# Fitting a minibinder to a Streptomyces activator domain

How can one small protein satisfy a surface that is both greasy and charged? This site mixes alanines and a tryptophan, which offer nonpolar contact, with arginines and acidic residues, which are costly to remove from water without a partner. It belongs to a bacterial transcriptional activator domain-containing protein from an unclassified Streptomyces, and the sequence may cover just one domain.

Target sequence: MESAVDLVGSPLHRHEFLLLRAQLHYRQGDLATAEKLCGHAEEGAALLSYRDRVRLETLRGLLDARTGIPDTLQRLRTLATTIRGAGAPDLAAEVWRAAAEGAAAQE

Starting binder: MKKKELKELLKDIIKGLKEDTEDLKKFFKKEFGKGKKSPEEFDKIWEKFEKELKEAFDEFEKDEEAIKKALKLLYLAFDDFFSSLS

The two are predicted to dock like this:
Amino acid sequence: MESAVDLVGSPLHRHEFLLLRAQLHYRQGDLATAEKLCGHAEEGAALLSYRDRVRLETLRGLLDARTGIPDTLQRLRTLATTIRGAGAPDLAAEVWRAAAEGAAAQE
Amino acid sequence: MKKKELKELLKDIIKGLKEDTEDLKKFFKKEFGKGKKSPEEFDKIWEKFEKELKEAFDEFEKDEEAIKKALKLLYLAFDDFFSSLS
């Protein structure tokens, strides 16, 4: 289904869409737009599901890794450990992928 | 300090993947089956992923100073796997 307009038009889904757009811009290499959208999504993080809040924190970690912010890898490690303890190993795998990418980008 | 941090990250990933392998396989096989693709296709994708993970793990076990290479191999294995599921 390609009708994203209905999702964007609902306040309940606005921040889910911001997160999705930020992720897409990150993958395309448009880090400036990804950073802006990430920040907007963070302003409404309380409206996101647990899994989407994890994904948002993961994206923040990736963006921070690209700018050399310290302790980014430790934050991602801690997040992955917490998620494994909560019984979501699939989500932890997403965080591990991001942590490995971030580690590679910092050098 | 950074090198030690990279080592601990890799150890976390290796340990977690080894412990969670069956749960991860069950989860992703179920999600894959929601698409109109056969379980046999998933098994092939999973076998390739395991092979790539083993390559990353073997690099770490040969030489811990090759930690960045191992992390890169691991990141690429995840990318290949997630792309194959879509």

The structures and binding effects described here may be plausible, but all are computed and none is measured.

The 86-residue binder meets the target with its first and third helices. Each variant is built from the current lead, the best design so far, and compared with it.

## F27Y

What happens when Phe27, on the binder's first helix, gains a hydroxyl? Predicted affinity decreases. Phenylalanine rests against the target's Asp90, and tyrosine keeps that contact while adding a hydrogen bond to it. The contacts do not explain the decline, though such a bond may not repay the cost of shedding water.

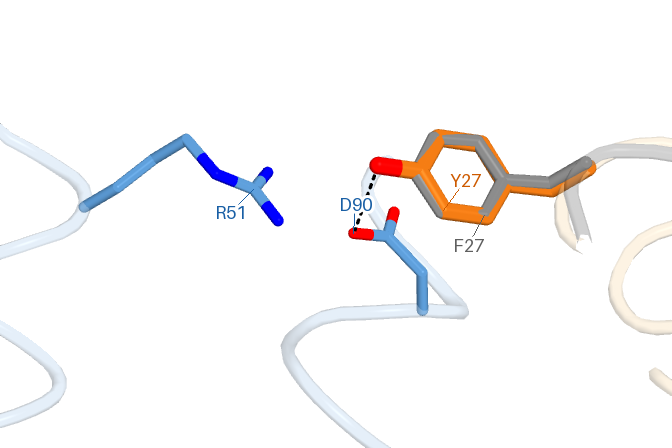
F27Y near target Arg51 and Asp90, with the old side chain gray, the new one orange and target residues blue. Each close-up shows one of several predicted models, with close polar atoms joined by dashes; the description keeps to bonds found in a majority of the models.

## K68I

Can isoleucine replace Lys68 on the binder's third helix? This substitution is expected to reduce affinity. Both side chains touch the target's Glu107. Losing a positive charge near that acid may matter, although the lysine forms no salt bridge with it.

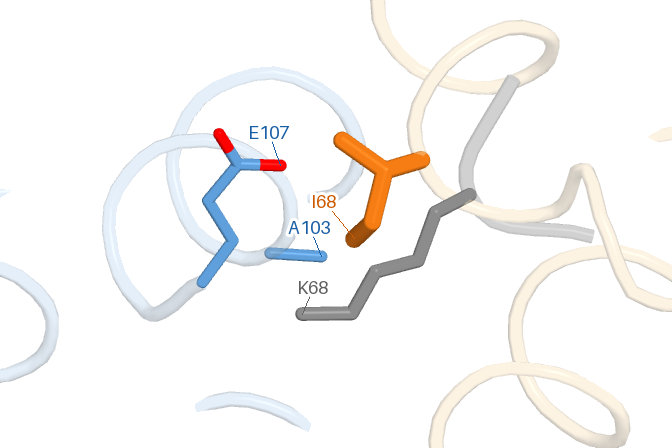
K68I beside target Ala103 and Glu107.

## D12E

Does it matter if Asp12, on the binder's first helix, grows by one carbon? Predicted affinity decreases sharply. Aspartate makes a salt bridge with the target's Arg77, whereas the glutamate variant cannot be placed reliably on the target. The charge is unchanged, so reach or geometry is the likely issue.

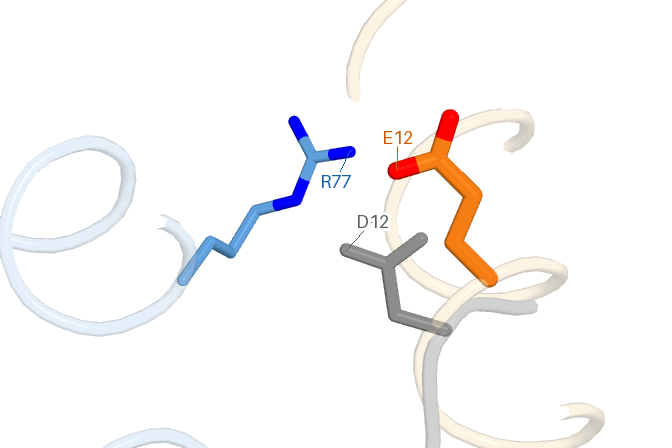
D12E near target Arg77, with the variant laid onto the earlier design's pose.

## L9M

How does flexible methionine compare with the binder's Leu9? By the model, the variant is less likely to bind. Leucine touches the target's Arg77 and Ala99, while methionine keeps Ala99 and trades Arg77 for Leu73. New contacts appear elsewhere too, but branched leucine may fit with less loss of freedom.

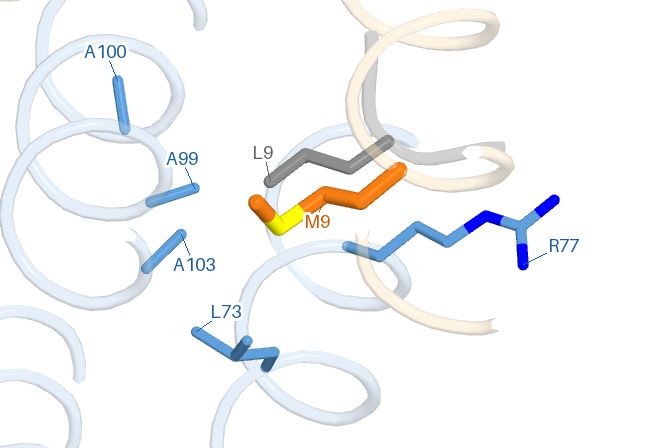
L9M among target Leu73, Arg77, Ala99, Ala100 and Ala103.

## L24A

What if Leu24, further along the binder's first helix, shrinks to alanine? The change is expected to reduce affinity greatly. Leucine lies against the target's Pro89, and with alanine no dependable binding arrangement emerges. A methyl group is probably too small to cover the proline ring.

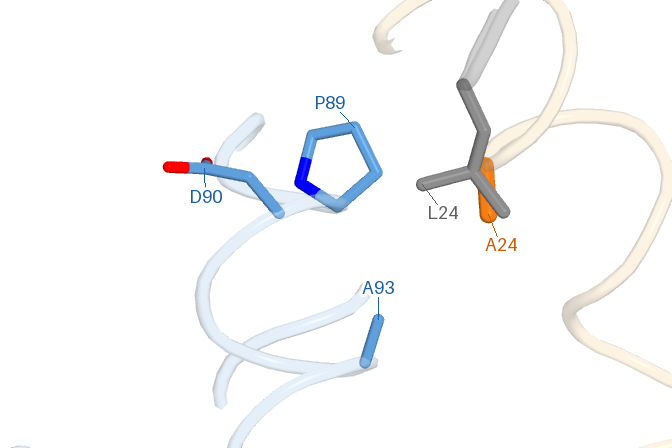
L24A near target Pro89, Asp90 and Ala93.

## F28I

Can a branched side chain stand in for the binder's Phe28? Predicted affinity decreases steeply. The ring contacts the target's Asp90, while the isoleucine variant has no convincing position on the target. Isoleucine is also hydrophobic, which suggests that the ring's size or flat shape matters.

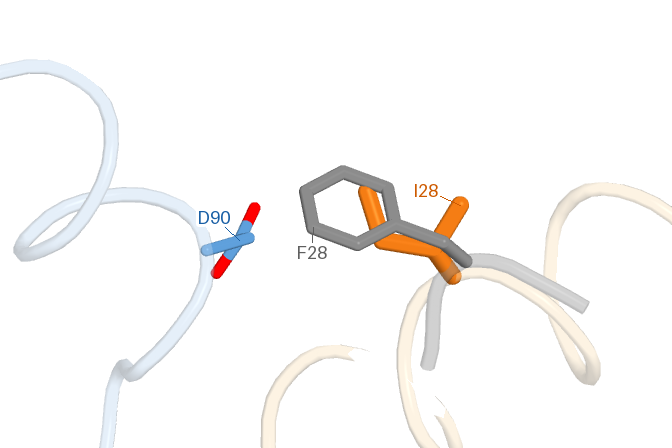
F28I beside target Asp90.

## K2N+L9K+F82L

What follows from changing the binder's Lys2, Leu9 and Phe82 together? The model makes this variant far less likely to bind. Lys2, in a loop, has no lasting target contact. Leu9 touches the target's Arg77 and Ala99, and Phe82 spans its Ala93, Glu94 and Arg97. The variant's placement is uncertain. A lysine near Arg77 and a smaller residue at 82 are both plausible causes, but they cannot be separated.

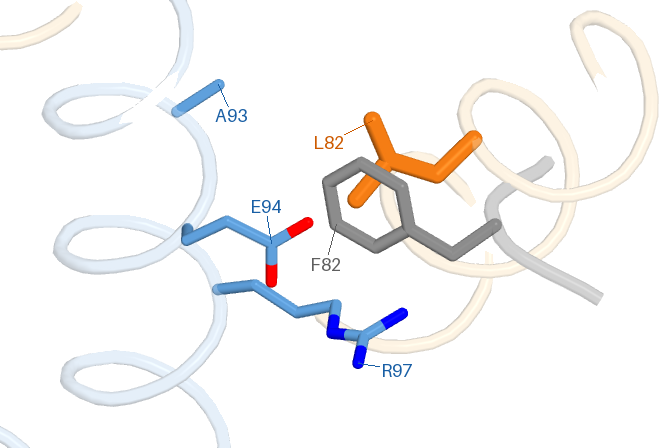
F82L beside target Ala93, Glu94 and Arg97.

## F27Y+K68I+L71F

How do F27Y and K68I behave alongside a phenylalanine at binder position 71? Predicted affinity increases, and this variant becomes the current lead. On the third helix, Leu71 only grazes the target's Ala100 and Ala103, whereas Phe71 lies against both and Ala104. Ile68 touches Ala104 as well as Glu107, and Tyr27 hydrogen-bonds to Asp90.

Alanines leave room for a broad ring, and the other two substitutions each fared worse alone, so Phe71 is an attractive explanation. This variant cannot distinguish its effect from cooperation among the three.

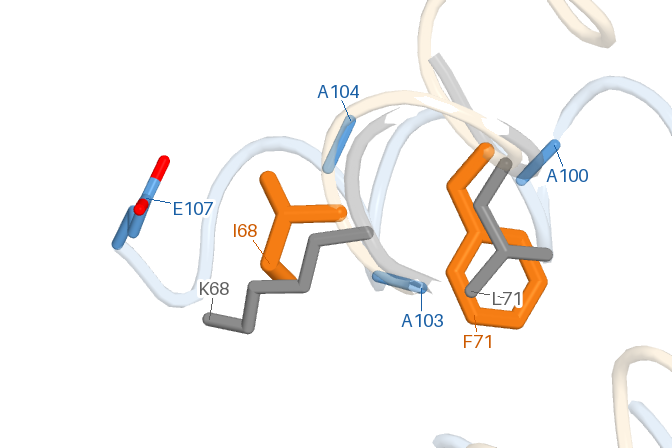
L71F and K68I against target Ala100, Ala103, Ala104 and Glu107.

## D12E with Tyr27, Ile68 and Phe71

How does glutamate at binder position 12 fare in this new setting? It is expected to reduce affinity severely. Glu12 touches the target's Arg77 but lacks the salt bridge that Asp12 makes, and binder Leu9 loses target Ala99. Both glutamate variants suggest that the shorter acid positions its charge better.

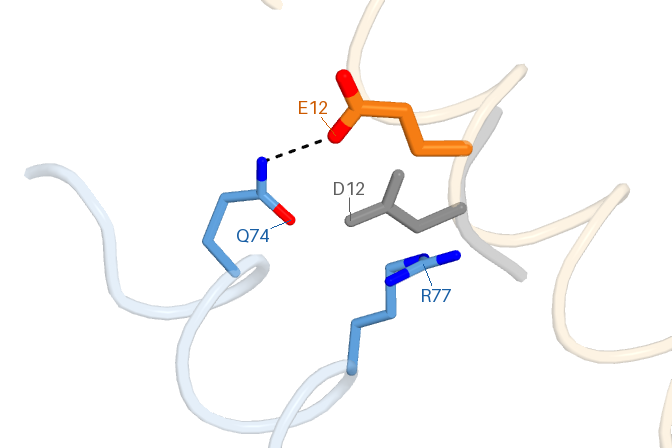
D12E near target Gln74 and Arg77, with the old binder laid onto the new pose.

## F57Y

What does a hydroxyl do at Phe57, on the binder's second helix? Predicted affinity decreases. Neither ring keeps steady contact with the target, yet binder Leu17 loses target Trp96, while binder Asp20 gains contact with target Arg84. The effect is presumably indirect, perhaps through the packing of the binder's helices.

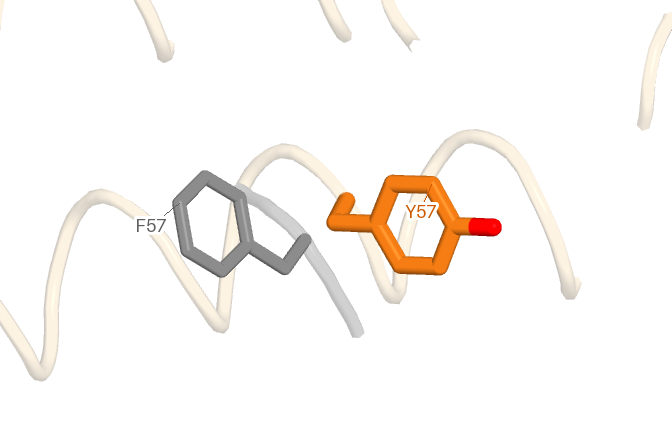
F57Y, with no target residue close enough to be drawn.

## L24I

What if the binder's Leu24 keeps its size but branches closer to the backbone? This is expected to enhance affinity, so Ile24 joins the current lead. Like leucine, it contacts the target's Pro89. Binder Tyr27 switches its hydrogen bond from target Asp90 to Arg51, and binder Lys72 reaches target Ala104. Taken with the alanine variant, this suggests that position 24 needs bulk, whose shape adjusts how the binder sits.

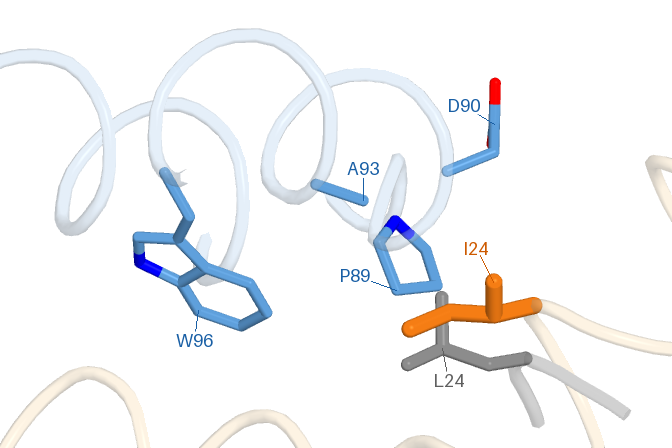
L24I among target Pro89, Asp90, Ala93 and Trp96.

## E19K

What does reversing the charge at Glu19, on the binder's first helix, do? Binding becomes much less likely, by the model. Glutamate forms a salt bridge with the target's Arg84, which lysine merely brushes. Replacing attraction with repulsion probably accounts for the loss.

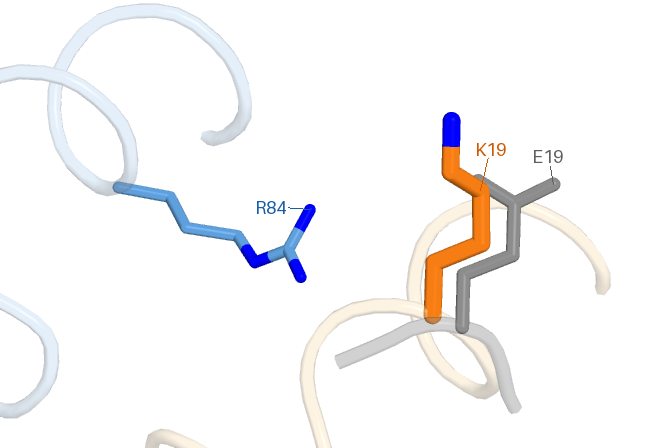
E19K near target Arg84, with the old binder laid onto the new pose.

## G16T

How does the binder's first helix respond to a side chain at Gly16? Predicted affinity decreases greatly. Glycine sits in faint contact with the target's Arg84 and Trp96. Threonine presses against Trp96, and although binder Tyr27 gains contacts, binder Asp20 and Ile24 lose target Pro89, and Leu9 loses Ala99. Threonine may act as a wedge where glycine lets the helix lie close.

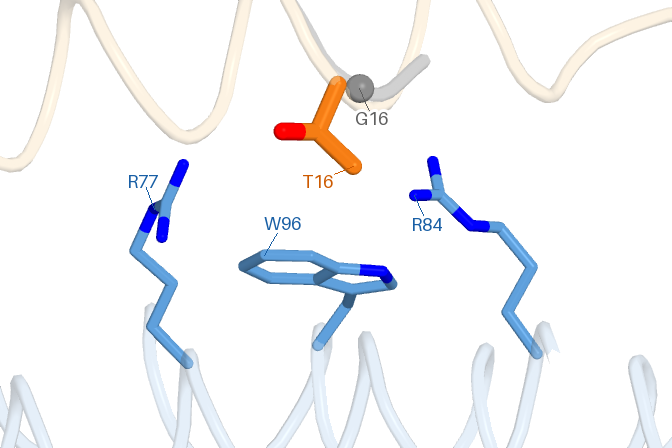
G16T near target Arg77, Arg84 and Trp96, with the old binder laid onto the new pose.

## Y75V

What happens when Tyr75, on the binder's third helix, becomes the smaller valine? By the model, this variant is more likely to bind, and it takes over as the current lead. Valine keeps tyrosine's contacts with the target's Ala100 and Glu101. On the first helix, Ile13 gains target Arg77 and Ala99 and Leu9 gains Gln74, while some other contacts lapse, including binder Leu6 with target Ala103. Less bulk may let the binder settle differently, though the contacts do not establish why that helps.

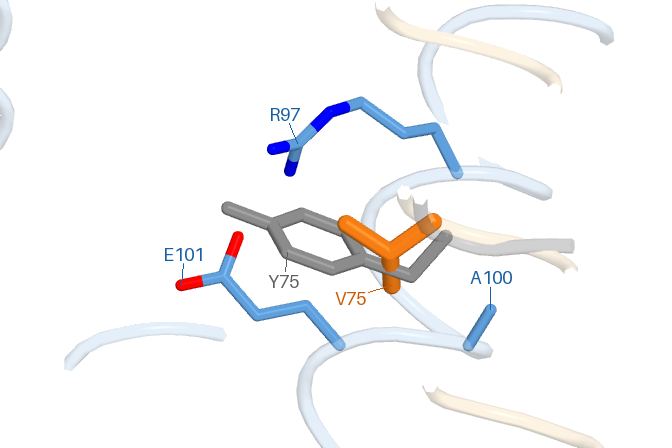
Y75V beside target Arg97, Ala100 and Glu101.

## L17N+E19K+F42I

What comes of altering the binder's Leu17 and Glu19 along with Phe42 on its second helix? A large decrease in predicted affinity follows. In the current lead, Leu17 touches the target's Trp96, Glu19 pairs with its Arg84, and Phe42 has no stable target contact. The variant yields no trustworthy complex. E19K was damaging alone, but the share of each substitution here is unknown.

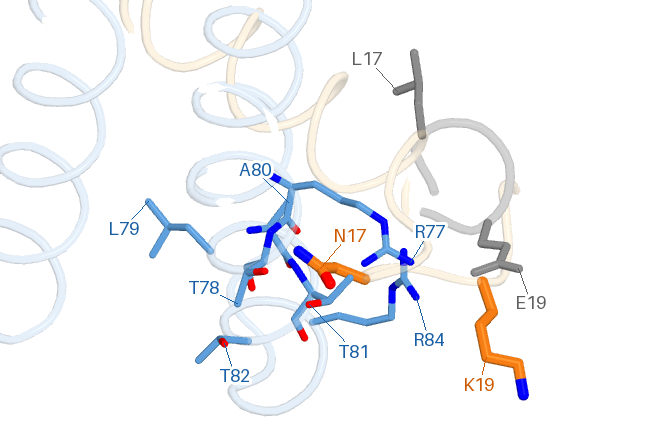
E19K and L17N near the target stretch from Arg77 to Arg84, with the variant laid onto the earlier design's pose.

## L17N

What does asparagine at binder position 17 do by itself? It is expected to reduce affinity sharply. Leucine contacts the target's Trp96, while asparagine contacts Arg84 instead. Binder Gly16 loses its backbone hydrogen bond to that arginine, and a new salt bridge from binder Glu8 to target Arg77 does not compensate. A small polar amide is probably a poor partner for the tryptophan ring.

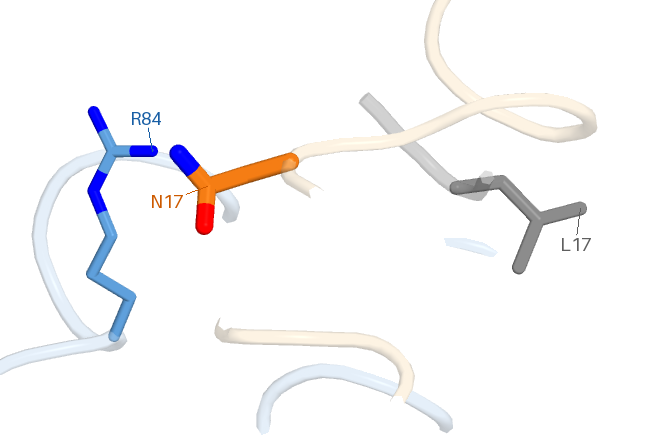
L17N near target Arg84, with the old binder laid onto the new pose.

## I13M

How does methionine compare with Ile13 on the binder's first helix? Predicted affinity is essentially unchanged, and the current lead keeps isoleucine. Both residues touch the target's Arg77, Trp96 and Ala99, so this spot seems to accept more than one nonpolar shape of similar size.

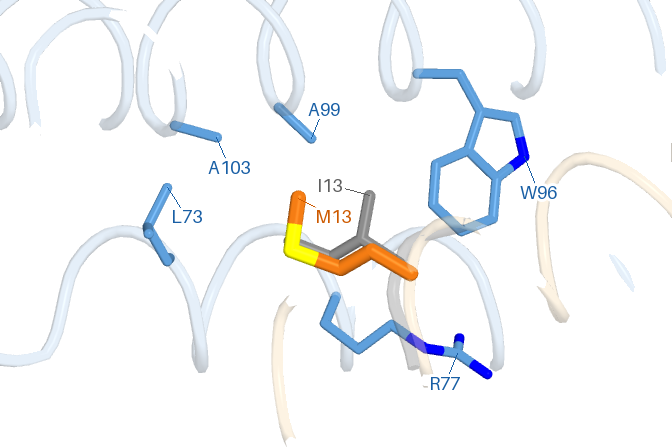
I13M among target Leu73, Arg77, Trp96, Ala99 and Ala103.

## L17F

What about an aromatic ring at binder position 17? The variant is less likely to bind, by the model. Phenylalanine retains leucine's contact with the target's Trp96, but binder Ile13 loses target Arg77 and Ala99, and Leu9 loses Gln74. New contacts near the binder's N-terminus suggest that the larger ring shifts the helix. With asparagine also disfavored, both size and nonpolar character seem to count.

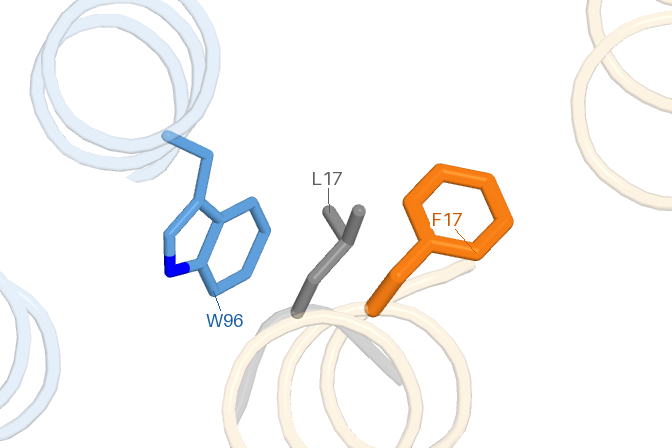
L17F beside target Trp96.

## F71L

What if binder position 71 returns to leucine? Predicted affinity decreases. Leucine touches the same target residues, Ala100, Ala103 and Ala104, but binder Gly16 loses its hydrogen bond to target Arg84, and Leu9 and Ile13 lose contacts too. This isolates a predicted benefit of Phe71 in the current lead, perhaps because its ring covers the alanines more fully and steadies the binder.

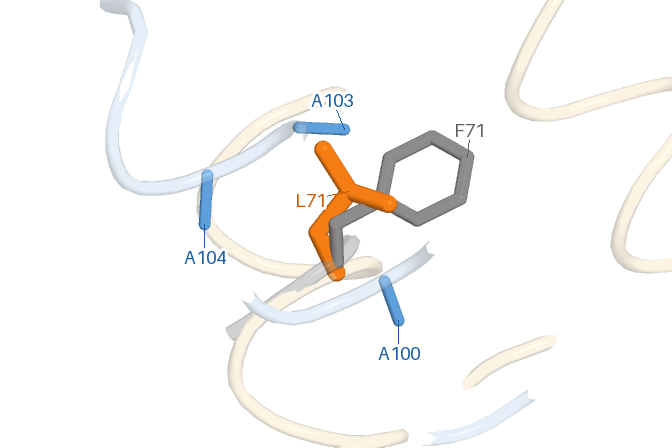
F71L against target Ala100, Ala103 and Ala104.

## The resulting design

The best design carries L24I+F27Y+K68I+L71F+Y75V. Its predicted affinity is far higher than that of the starting binder, and its interface is modelled with confidence.

Final binder: MKKKELKELLKDIIKGLKEDTEDIKKYFKKEFGKGKKSPEEFDKIWEKFEKELKEAFDEFEKDEEAIIKAFKLLVLAFDDFFSSLS

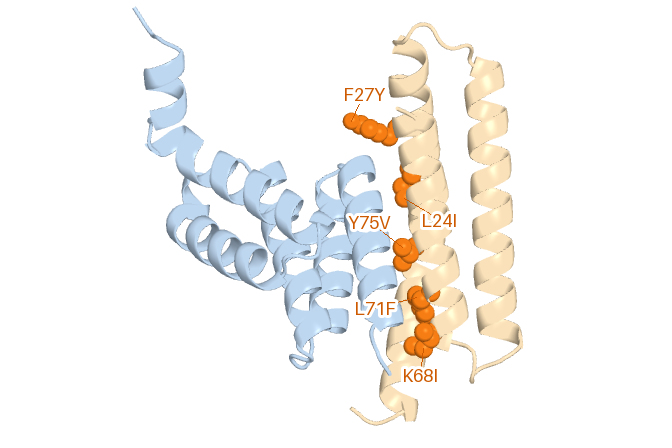
The whole final complex, with the target pale blue, the binder pale orange and side chains that differ from the start as orange spheres.

## What this target wants

The predictions favor acids facing the target's arginines. Binder Asp12 pairs with Arg77, Glu19 and Asp20 with Arg84, and Asp79 with Arg97, although Asp20 and Asp79 were never varied.

Between these charges, they favor nonpolar side chains of particular sizes. On the binder's first helix, that means leucine at 9, isoleucine or methionine at 13, leucine at 17 against target Trp96, isoleucine at 24 against target Pro89, and phenylalanine at 28. Gly16 appears to allow a close approach, with its backbone hydrogen-bonded to target Arg84.

On the third helix, they favor phenylalanine at 71 over the target's alanines and compact valine at 75. Binder Phe78 and Phe82 cover target Ala93 and Arg97, but neither was tested alone. Tyr27 and Ile68 are supported only in combination with Phe71.

The predictions argue against lengthening the binder's acid at 12, putting a positive charge at 19, crowding 16 with threonine, shrinking 24, removing the ring at 28, or making 17 polar or bulkier. Even away from the interface, they prefer phenylalanine to tyrosine at 57.